Researcher: The target is a gamma-glutamyl-gamma-aminobutyrate hydrolase family protein from Chloroflexota: MLIGMSMRITENSSYVEYRDSISHDWVNYLNKYDISPLLIPNNLANINQFLNSVDISGIIITGGDSIIHAPTNPNESIYHQRDVTEWDILTIGIKKKLPILGTCRGFQMINKYFGGNITKNISTTYKHTVAHEHQIDLLENPITSGFSNHKSSVNSYHDDGVSILDLSDELNPFATWNNQIIEGLYHPKLPIVGIQWHPERSPNSKDLDEIILRYWMNQCN

The starting nanobody, numbered sequentially, is: QVQLVESGGGLVQAGGSLRLSCAASGSIEIILAMGWYRQAPGKQRELVATINSGSLTKYADSVKGRFTISRDNAKNTVYLQMNSLKPEDTAVYYCRHYFIESRRLVSYWGQGTQVTVSS

Backbone model:
């Protein structure tokens, strides 16, 4: 199946040149599930025409970097193009009723799209240590019903997140850290799932990640 | 079922103070966070202040330094001390509490209490 993929903006270290990039971890992860990525550039003049030219089965909004709500300088204006592109991808994907999966930053972008907020500086504010792994609790939900445990260990590479207080009222949580930070969310009516961790980075949560991904893929048919 | 009851609203002169209370009653399992929101006529409801189970507080920029949120866990009550009140603080103030019930995240709203600040 063909899945549209958002990309991060990176800068050449030797001279001014902006690039769109995706980690090889993503491609390696998707190969296990016979998923072909369609990479979506951040500087398209007409993203609607781009997405209409190919029949995609779903969308993944990737991680990396922070969301820039309001750029304050020319450099932030360039990186903000990713925010604008991902917002447009969400709008078009929802209109087309495409399944959407967001990871890390993509999870946060979904929450913001539906009227939620981003919780800054989680490591300092909630004493949320950026570590290899931390434990999450699974709430009642339709996504992980095949997973027998109500707890799992997932990787954590983020300093921004979504507290309970910042979660959109239109979204349901399915996973939390320390009863304070939302680590998994879904839309009750649309085929939209978000996770704050990185399944592509070989976490100890492989069985949970497969259940979540297969739940989401079943909606891509 | 949880019910939230706000009290402490009223009419006050600019520069004055009010203290709002919101008491939670009913079948309470685990309180995760509590907060105050307000809605002025013709405007959308906005966040004023929040406090979580670890006593971490957050405030809207418009009220920082003037308002203080606090809680009494023994009474399942959250308070909003409002000092140096301004006419733009005039609104209906709502409390909201977040709970885990039967492995679900739920929240409840109070009915609201009117705060009116005269110039």
């Amino acid at each position: 199946m063909l899945i549209g993929m958002s990309m991060r903006i990176t800068e050449n270290s030797s001279y001014v040149e902006y690039r769109d990039s995706i980690s090889h971890d993503w491609v390696n992860y998707l190969n296990k599930y016979d998923i072909s990525p369609l990479l979506i550039p951040n500087n398209l003049a007409n993203i609607n025409q781009f997405l209409n030219s190919v029949d995609i089965s779903g969308i993944i909004i990737t991680g990396g970097d922070s969301i820039i709500h309001a750029p304050t300088n020319p450099n932030e204006s360039i990186y903000h193009q990713r925010d604008v592109t991902e917002w447009d991808i969400l709008t078009i994907g929802i209109k087309k009723k495409l399944p959407i999966l967001g990871t890390c930053r993509g999870f946060q972008m979904i929450n913001k799209y539906f009227g939620g907020n981003i919780t800054k500086n989680i490591s300092t504010t909630y004493k949320h240590t950026v570590a290899h792994e931390h434990q999450i609790d699974l709430l009642e939900n339709p996504i992980t019903s095949g997973f027998s445990n109500h707890k799992s260990s997932v990787n954590s590479y983020h300093d921004d997140g979504v507290s309970i207080l910042d979660l959109s009222d239109e979204l349901n949580p399915f996973a939390t850290w320390n009863n304070q930070i939302i680590e998994g969310l879904y839309h009750p009516k649309l085929p939209i799932v978000g996770i704050q961790w990185h399944p592509e980075r070989s976490p100890n949560s492989k069985d949970l990640d497969e259940i979540i991904l297969r739940y989401w893929m079943n909606q891509c048919n | 079922q949880v019910q939230l009851v706000e009290s402490g609203g009223g009419l006050v002169q600019a520069g004055g103070s009010l203290r709002l209370s919101c008491a939670a009653s009913g079948s309470i399992e685990i309180i995760l966070a509590m907060g105050w929101y307000r809605q002025a006529p013709g405007k959308q409801r906005e966040l004023v202040a929040t406090i979580n189970s670890g006593s971490l507080t957050k405030y809207a920029d418009s009220v920082k330094g003037r308002f203080t949120i606090s809680r009494d866990n023994a009474k399942n009550t959250v308070y909003l001390q409002m000092n140096s009140l301004k006419p733009e603080d005039t609104a209906v103030y709502y409390c909201r509490h977040y709970f885990i019930e039967s492995r679900r995240l739920v929240s409840y709203w109070g009915q609201g209490t009117q705060v009116t600040v005269s110039s």

Modeller: All structures and outcomes here are computed, and none has been checked by experiment.

Researcher: What does R to I at position 103, in CDR3, do?

Modeller: The calculation strongly disfavors it. The binder's R103 hydrogen-bonds to target H150 and the backbones of L138 and L139, and forms a salt bridge with E140. Isoleucine keeps only packing and a backbone hydrogen bond with E140, probably because it is short and nonpolar. The starting design remains our template.

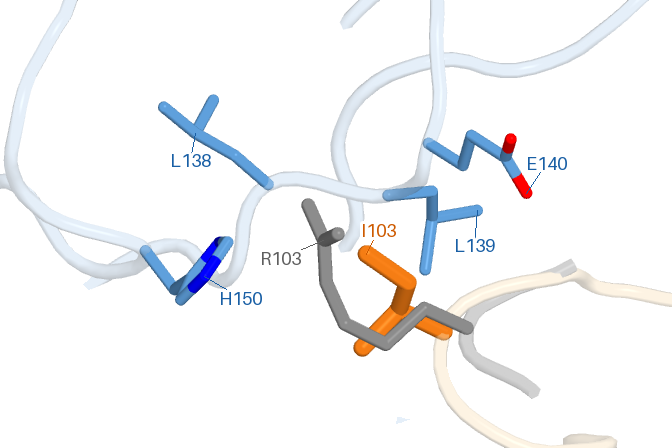
R to I at position 103 beside target L138, L139, E140 and H150, with the old side chain gray, the new orange and the target blue. These views use one predicted model apiece and draw its polar contacts as dashes; the description keeps to bonds found in a majority of the models.

Researcher: How about L to I at position 56, in CDR2, with Y to R at position 98, in CDR3?

Modeller: This candidate is superior by the score and becomes the template. Isoleucine rests on target T125 and Y126, as leucine does. Position 98 trades packing on target I164 and L165 for a salt bridge with D169. That charge pairing may help, though the mutations come together and neither can take the credit.

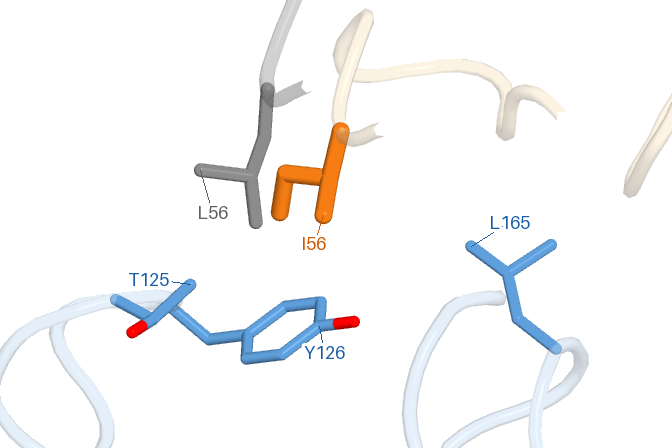
L to I at position 56, with target T125, Y126 and L165.

Researcher: And A to G at position 33, in CDR1?

Modeller: It is far inferior by the score. Alanine's methyl group touches target I164, whereas glycine makes no lasting contact. The pose shifts and the binder's I56 leaves target Y126, suggesting that the methyl helps seat the nanobody.

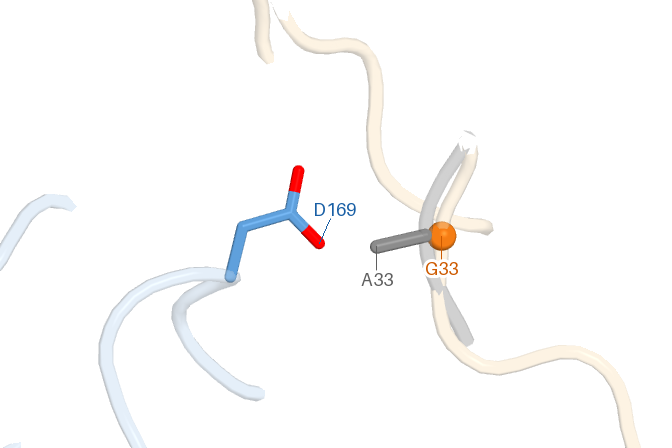
A to G at position 33 near target D169, with the old binder laid onto the new pose.

Researcher: Suppose we combine A to S at position 33 with I to V at position 56?

Modeller: The pair is heavily disfavored by the calculation. Serine exchanges contact with target I164 for a hydrogen bond to D169. The shorter valine leaves target T125 and Y126 and only grazes N117 and D166. Either loss of packing could be responsible.

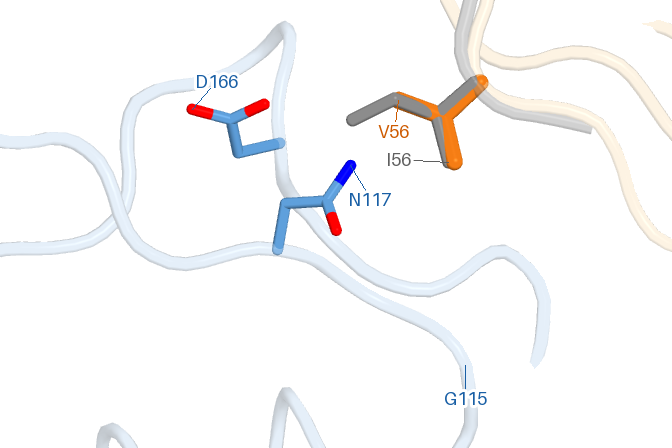
I to V at position 56 near target G115, N117 and D166, with the old binder laid onto the new pose.

Researcher: What happens with N to T at position 52, in CDR2?

Modeller: By the score, it is inferior. Threonine lies against target L165 just as asparagine does, and the binder's R98 gains a hydrogen bond to the backbone of target I164. These contacts don't explain the decline.

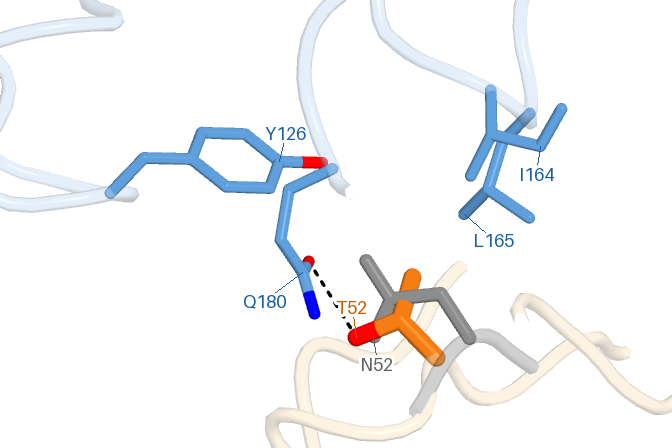
N to T at position 52, with target Y126, I164, L165 and Q180.

Researcher: And R to S at position 98?

Modeller: The calculation disfavors that by a wide margin. The salt bridge to target D169 disappears, and serine merely brushes I164. A small, neutral residue apparently replaces neither arginine's charge nor its reach.

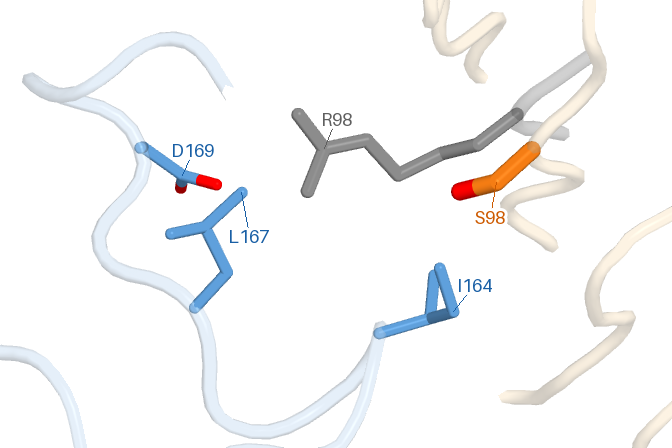
R to S at position 98, with target I164, L167 and D169.

Researcher: What about R to I at position 104 with L to Q at position 105, both in CDR3?

Modeller: Together they are much inferior by the score. Position 104 still touches target E140, but the pose is different, and glutamine hydrogen-bonds to target N172 instead of covering I164 and P173. Giving up that hydrophobic contact may be costly, although the mutations aren't separated.

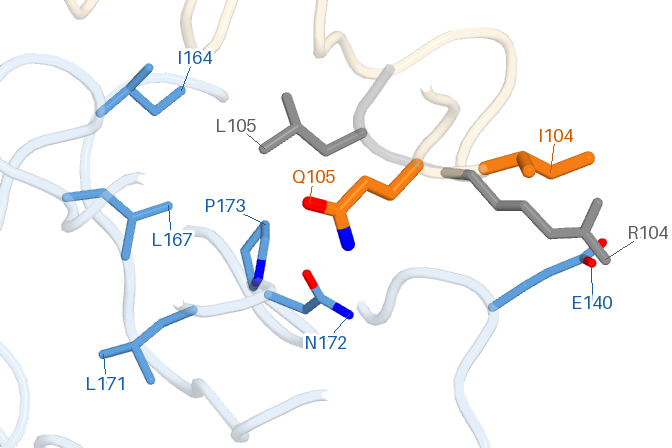
R to I at position 104 and L to Q at position 105, with target E140, I164, N172 and P173.

Researcher: Does S to N at position 102 matter?

Modeller: It is about level with the template by the score, so we keep serine. Both residues only skim target E140, which suggests this CDR3 side chain contributes little.

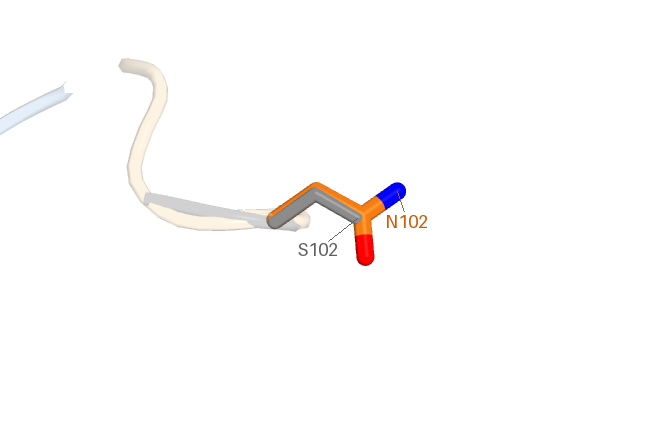
S to N at position 102, with no target residue close enough to be drawn.

Researcher: How does R to V at position 103 fare?

Modeller: It is strongly disfavored by the calculation. Valine retains packing and the backbone bond with target E140, but has no side-chain donors for L138, L139 or H150. The binder's R98 also loses its salt bridge to target D169.

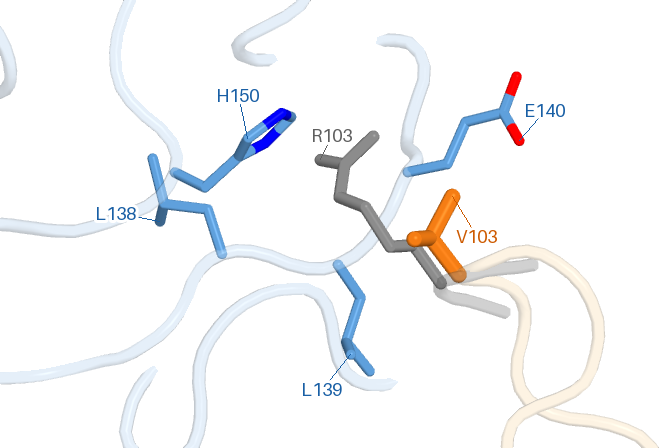
R to V at position 103, with target L138, L139, E140 and H150.

Researcher: And R to H at position 103?

Modeller: Histidine is inferior by the score. It sits against target H150 and keeps the backbone bond to E140, but arginine's other hydrogen bonds vanish. Although polar, it may be too short to make them.

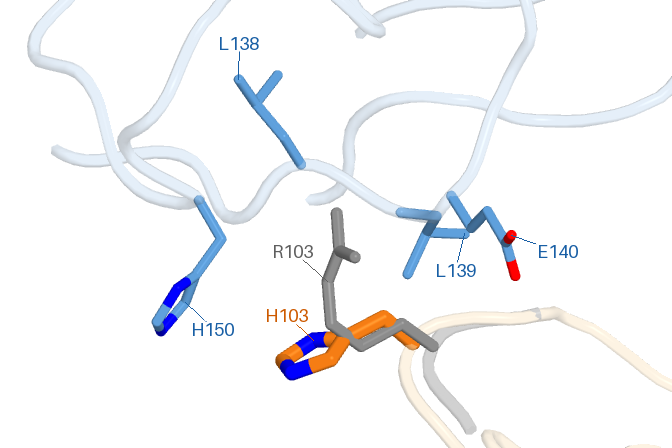
R to H at position 103, with target L138, L139, E140 and H150.

Researcher: What comes of R to L at position 96, in CDR3?

Modeller: The calculation disfavors it. Leucine gives up the salt bridge to target D169 and packs against L165. The pose shifts, taking the binder's L32 and A33 off target I164. The charge pair may therefore help position neighboring loops.

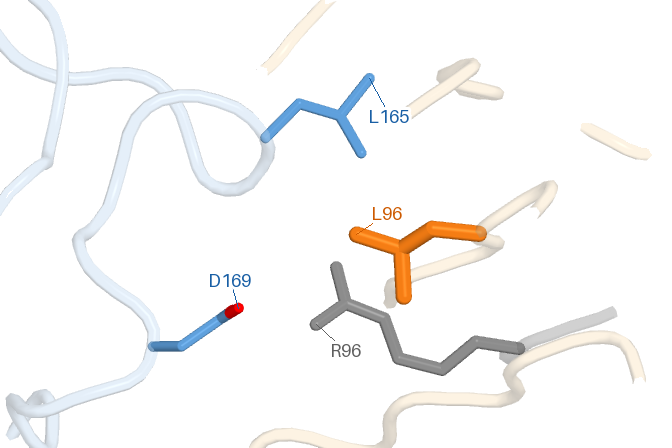
R to L at position 96, with target L165 and D169.

Researcher: What about R to M at position 103?

Modeller: By the score, methionine is far inferior. It reaches target H150 and preserves the backbone bond to E140, yet cannot donate arginine's side-chain hydrogen bonds. Length alone seems insufficient.

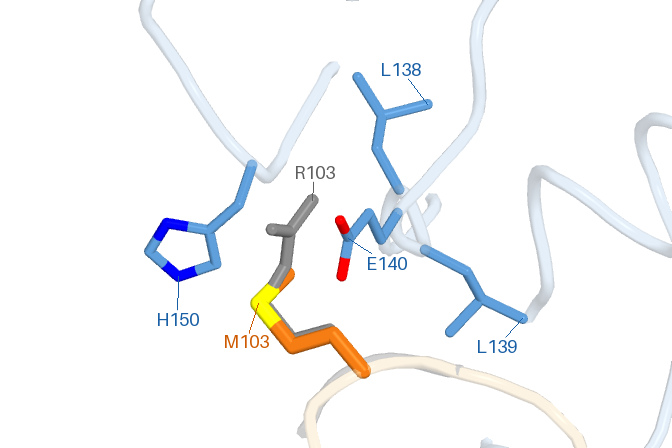
R to M at position 103, with target L138, L139, E140 and H150.

Researcher: Now take L to I at position 32, in CDR1, with L to Q at position 105.

Modeller: That candidate is sharply disfavored by the calculation. Position 32 keeps target I164 but loses N179, while position 105 keeps P173 but loses I164. The pose shifts, and the binder's I56 leaves target T125 and Y126. New hydrogen bonds elsewhere apparently don't compensate. Both candidates with this glutamine suffer, but neither isolates it.

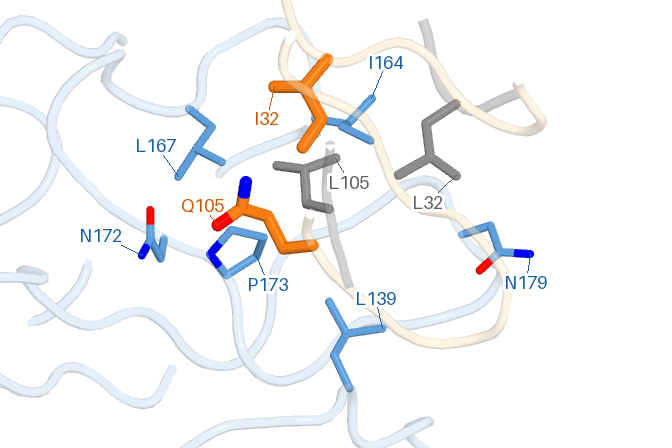
L to I at position 32 and L to Q at position 105, with target I164, P173 and N179.

Researcher: And I to E at position 30, in CDR1?

Modeller: The calculation shows no real preference, so the template stands. Either side chain scarcely meets target N179. The binder's N52 gains a hydrogen bond to target Q180, while its A33 and R98 lose their contacts, and these changes may offset each other.

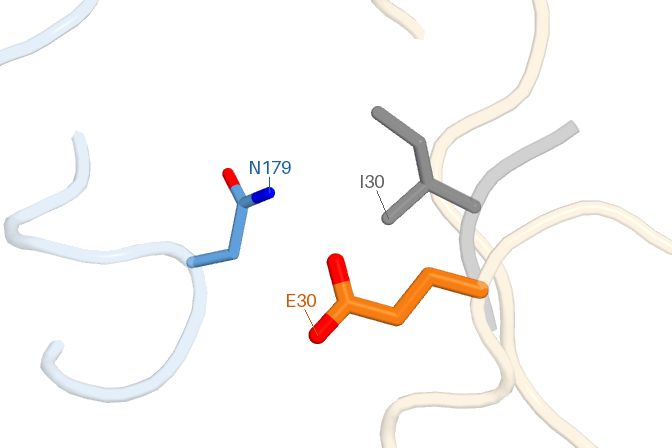
I to E at position 30, with target N179.

Researcher: How does R to L at position 103 compare?

Modeller: It is inferior by the score, and greatly so. Leucine packs against target L139 and E140 and keeps the backbone bond, but arginine's side-chain hydrogen bonds are gone, as is the bridge from binder R98 to target D169. Hydrophobic contact again appears a poor substitute.

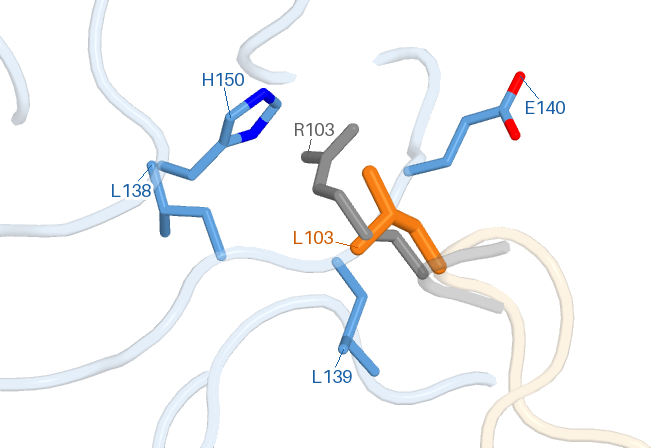
R to L at position 103, with target L138, L139, E140 and H150.

Researcher: What about N to D at position 52?

Modeller: The calculation favors it, and it becomes the template. Aspartate keeps the contact with target L165 and adds packing and a hydrogen bond with Q180. Similar in shape to asparagine, it may be a better acceptor for that glutamine's amide.

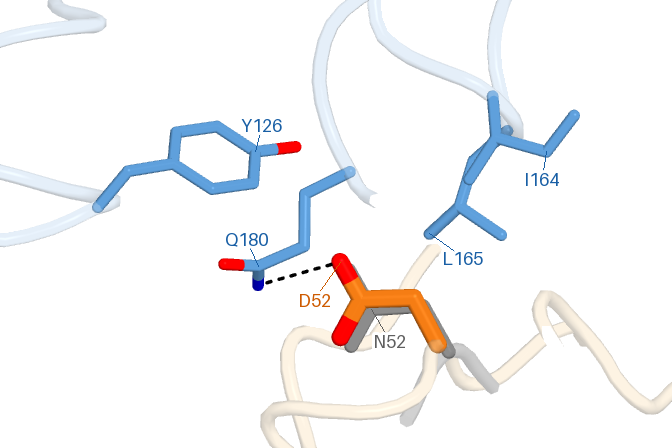
N to D at position 52, with target Y126, I164, L165 and Q180.

Researcher: Which design is best overall?

Modeller: The one carrying N to D at position 52, L to I at position 56 and Y to R at position 98. It is far superior to the start by the score, with a confidently predicted interface: QVQLVESGGGLVQAGGSLRLSCAASGSIEIILAMGWYRQAPGKQRELVATIDSGSITKYADSVKGRFTISRDNAKNTVYLQMNSLKPEDTAVYYCRHRFIESRRLVSYWGQGTQVTVSS

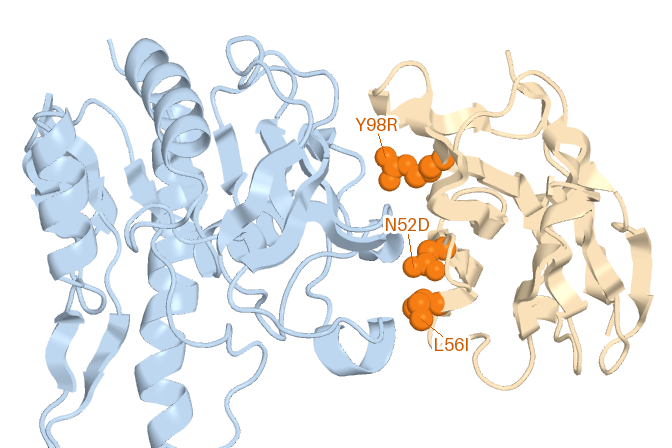
The final complex, with the target pale blue, the binder pale orange and the changed side chains as orange spheres.

Researcher: So what does this target want from a binder?

Modeller: The predictions favor positive charges facing its acidic residues: binder R96 and R98 at target D169, and binder K58, never varied, at target D166. They favor arginine at position 103 over every replacement tried, probably for its reach and hydrogen bonding around target L138, E140 and H150.

They also favor nonpolar cover: binder L32, A33 and L105 on target I164, and binder I56 on target T125 and Y126. At position 52, aspartate is preferred, facing target Q180. Binder positions 30 and 102 tolerate the substitutions tried.

The predictions argue against neutral replacements for the arginines at 96, 98 and 103, glycine at 33 and threonine at 52. Less certainly, since these mutations come in pairs, they discourage shortening position 56 or making 33 or 105 polar.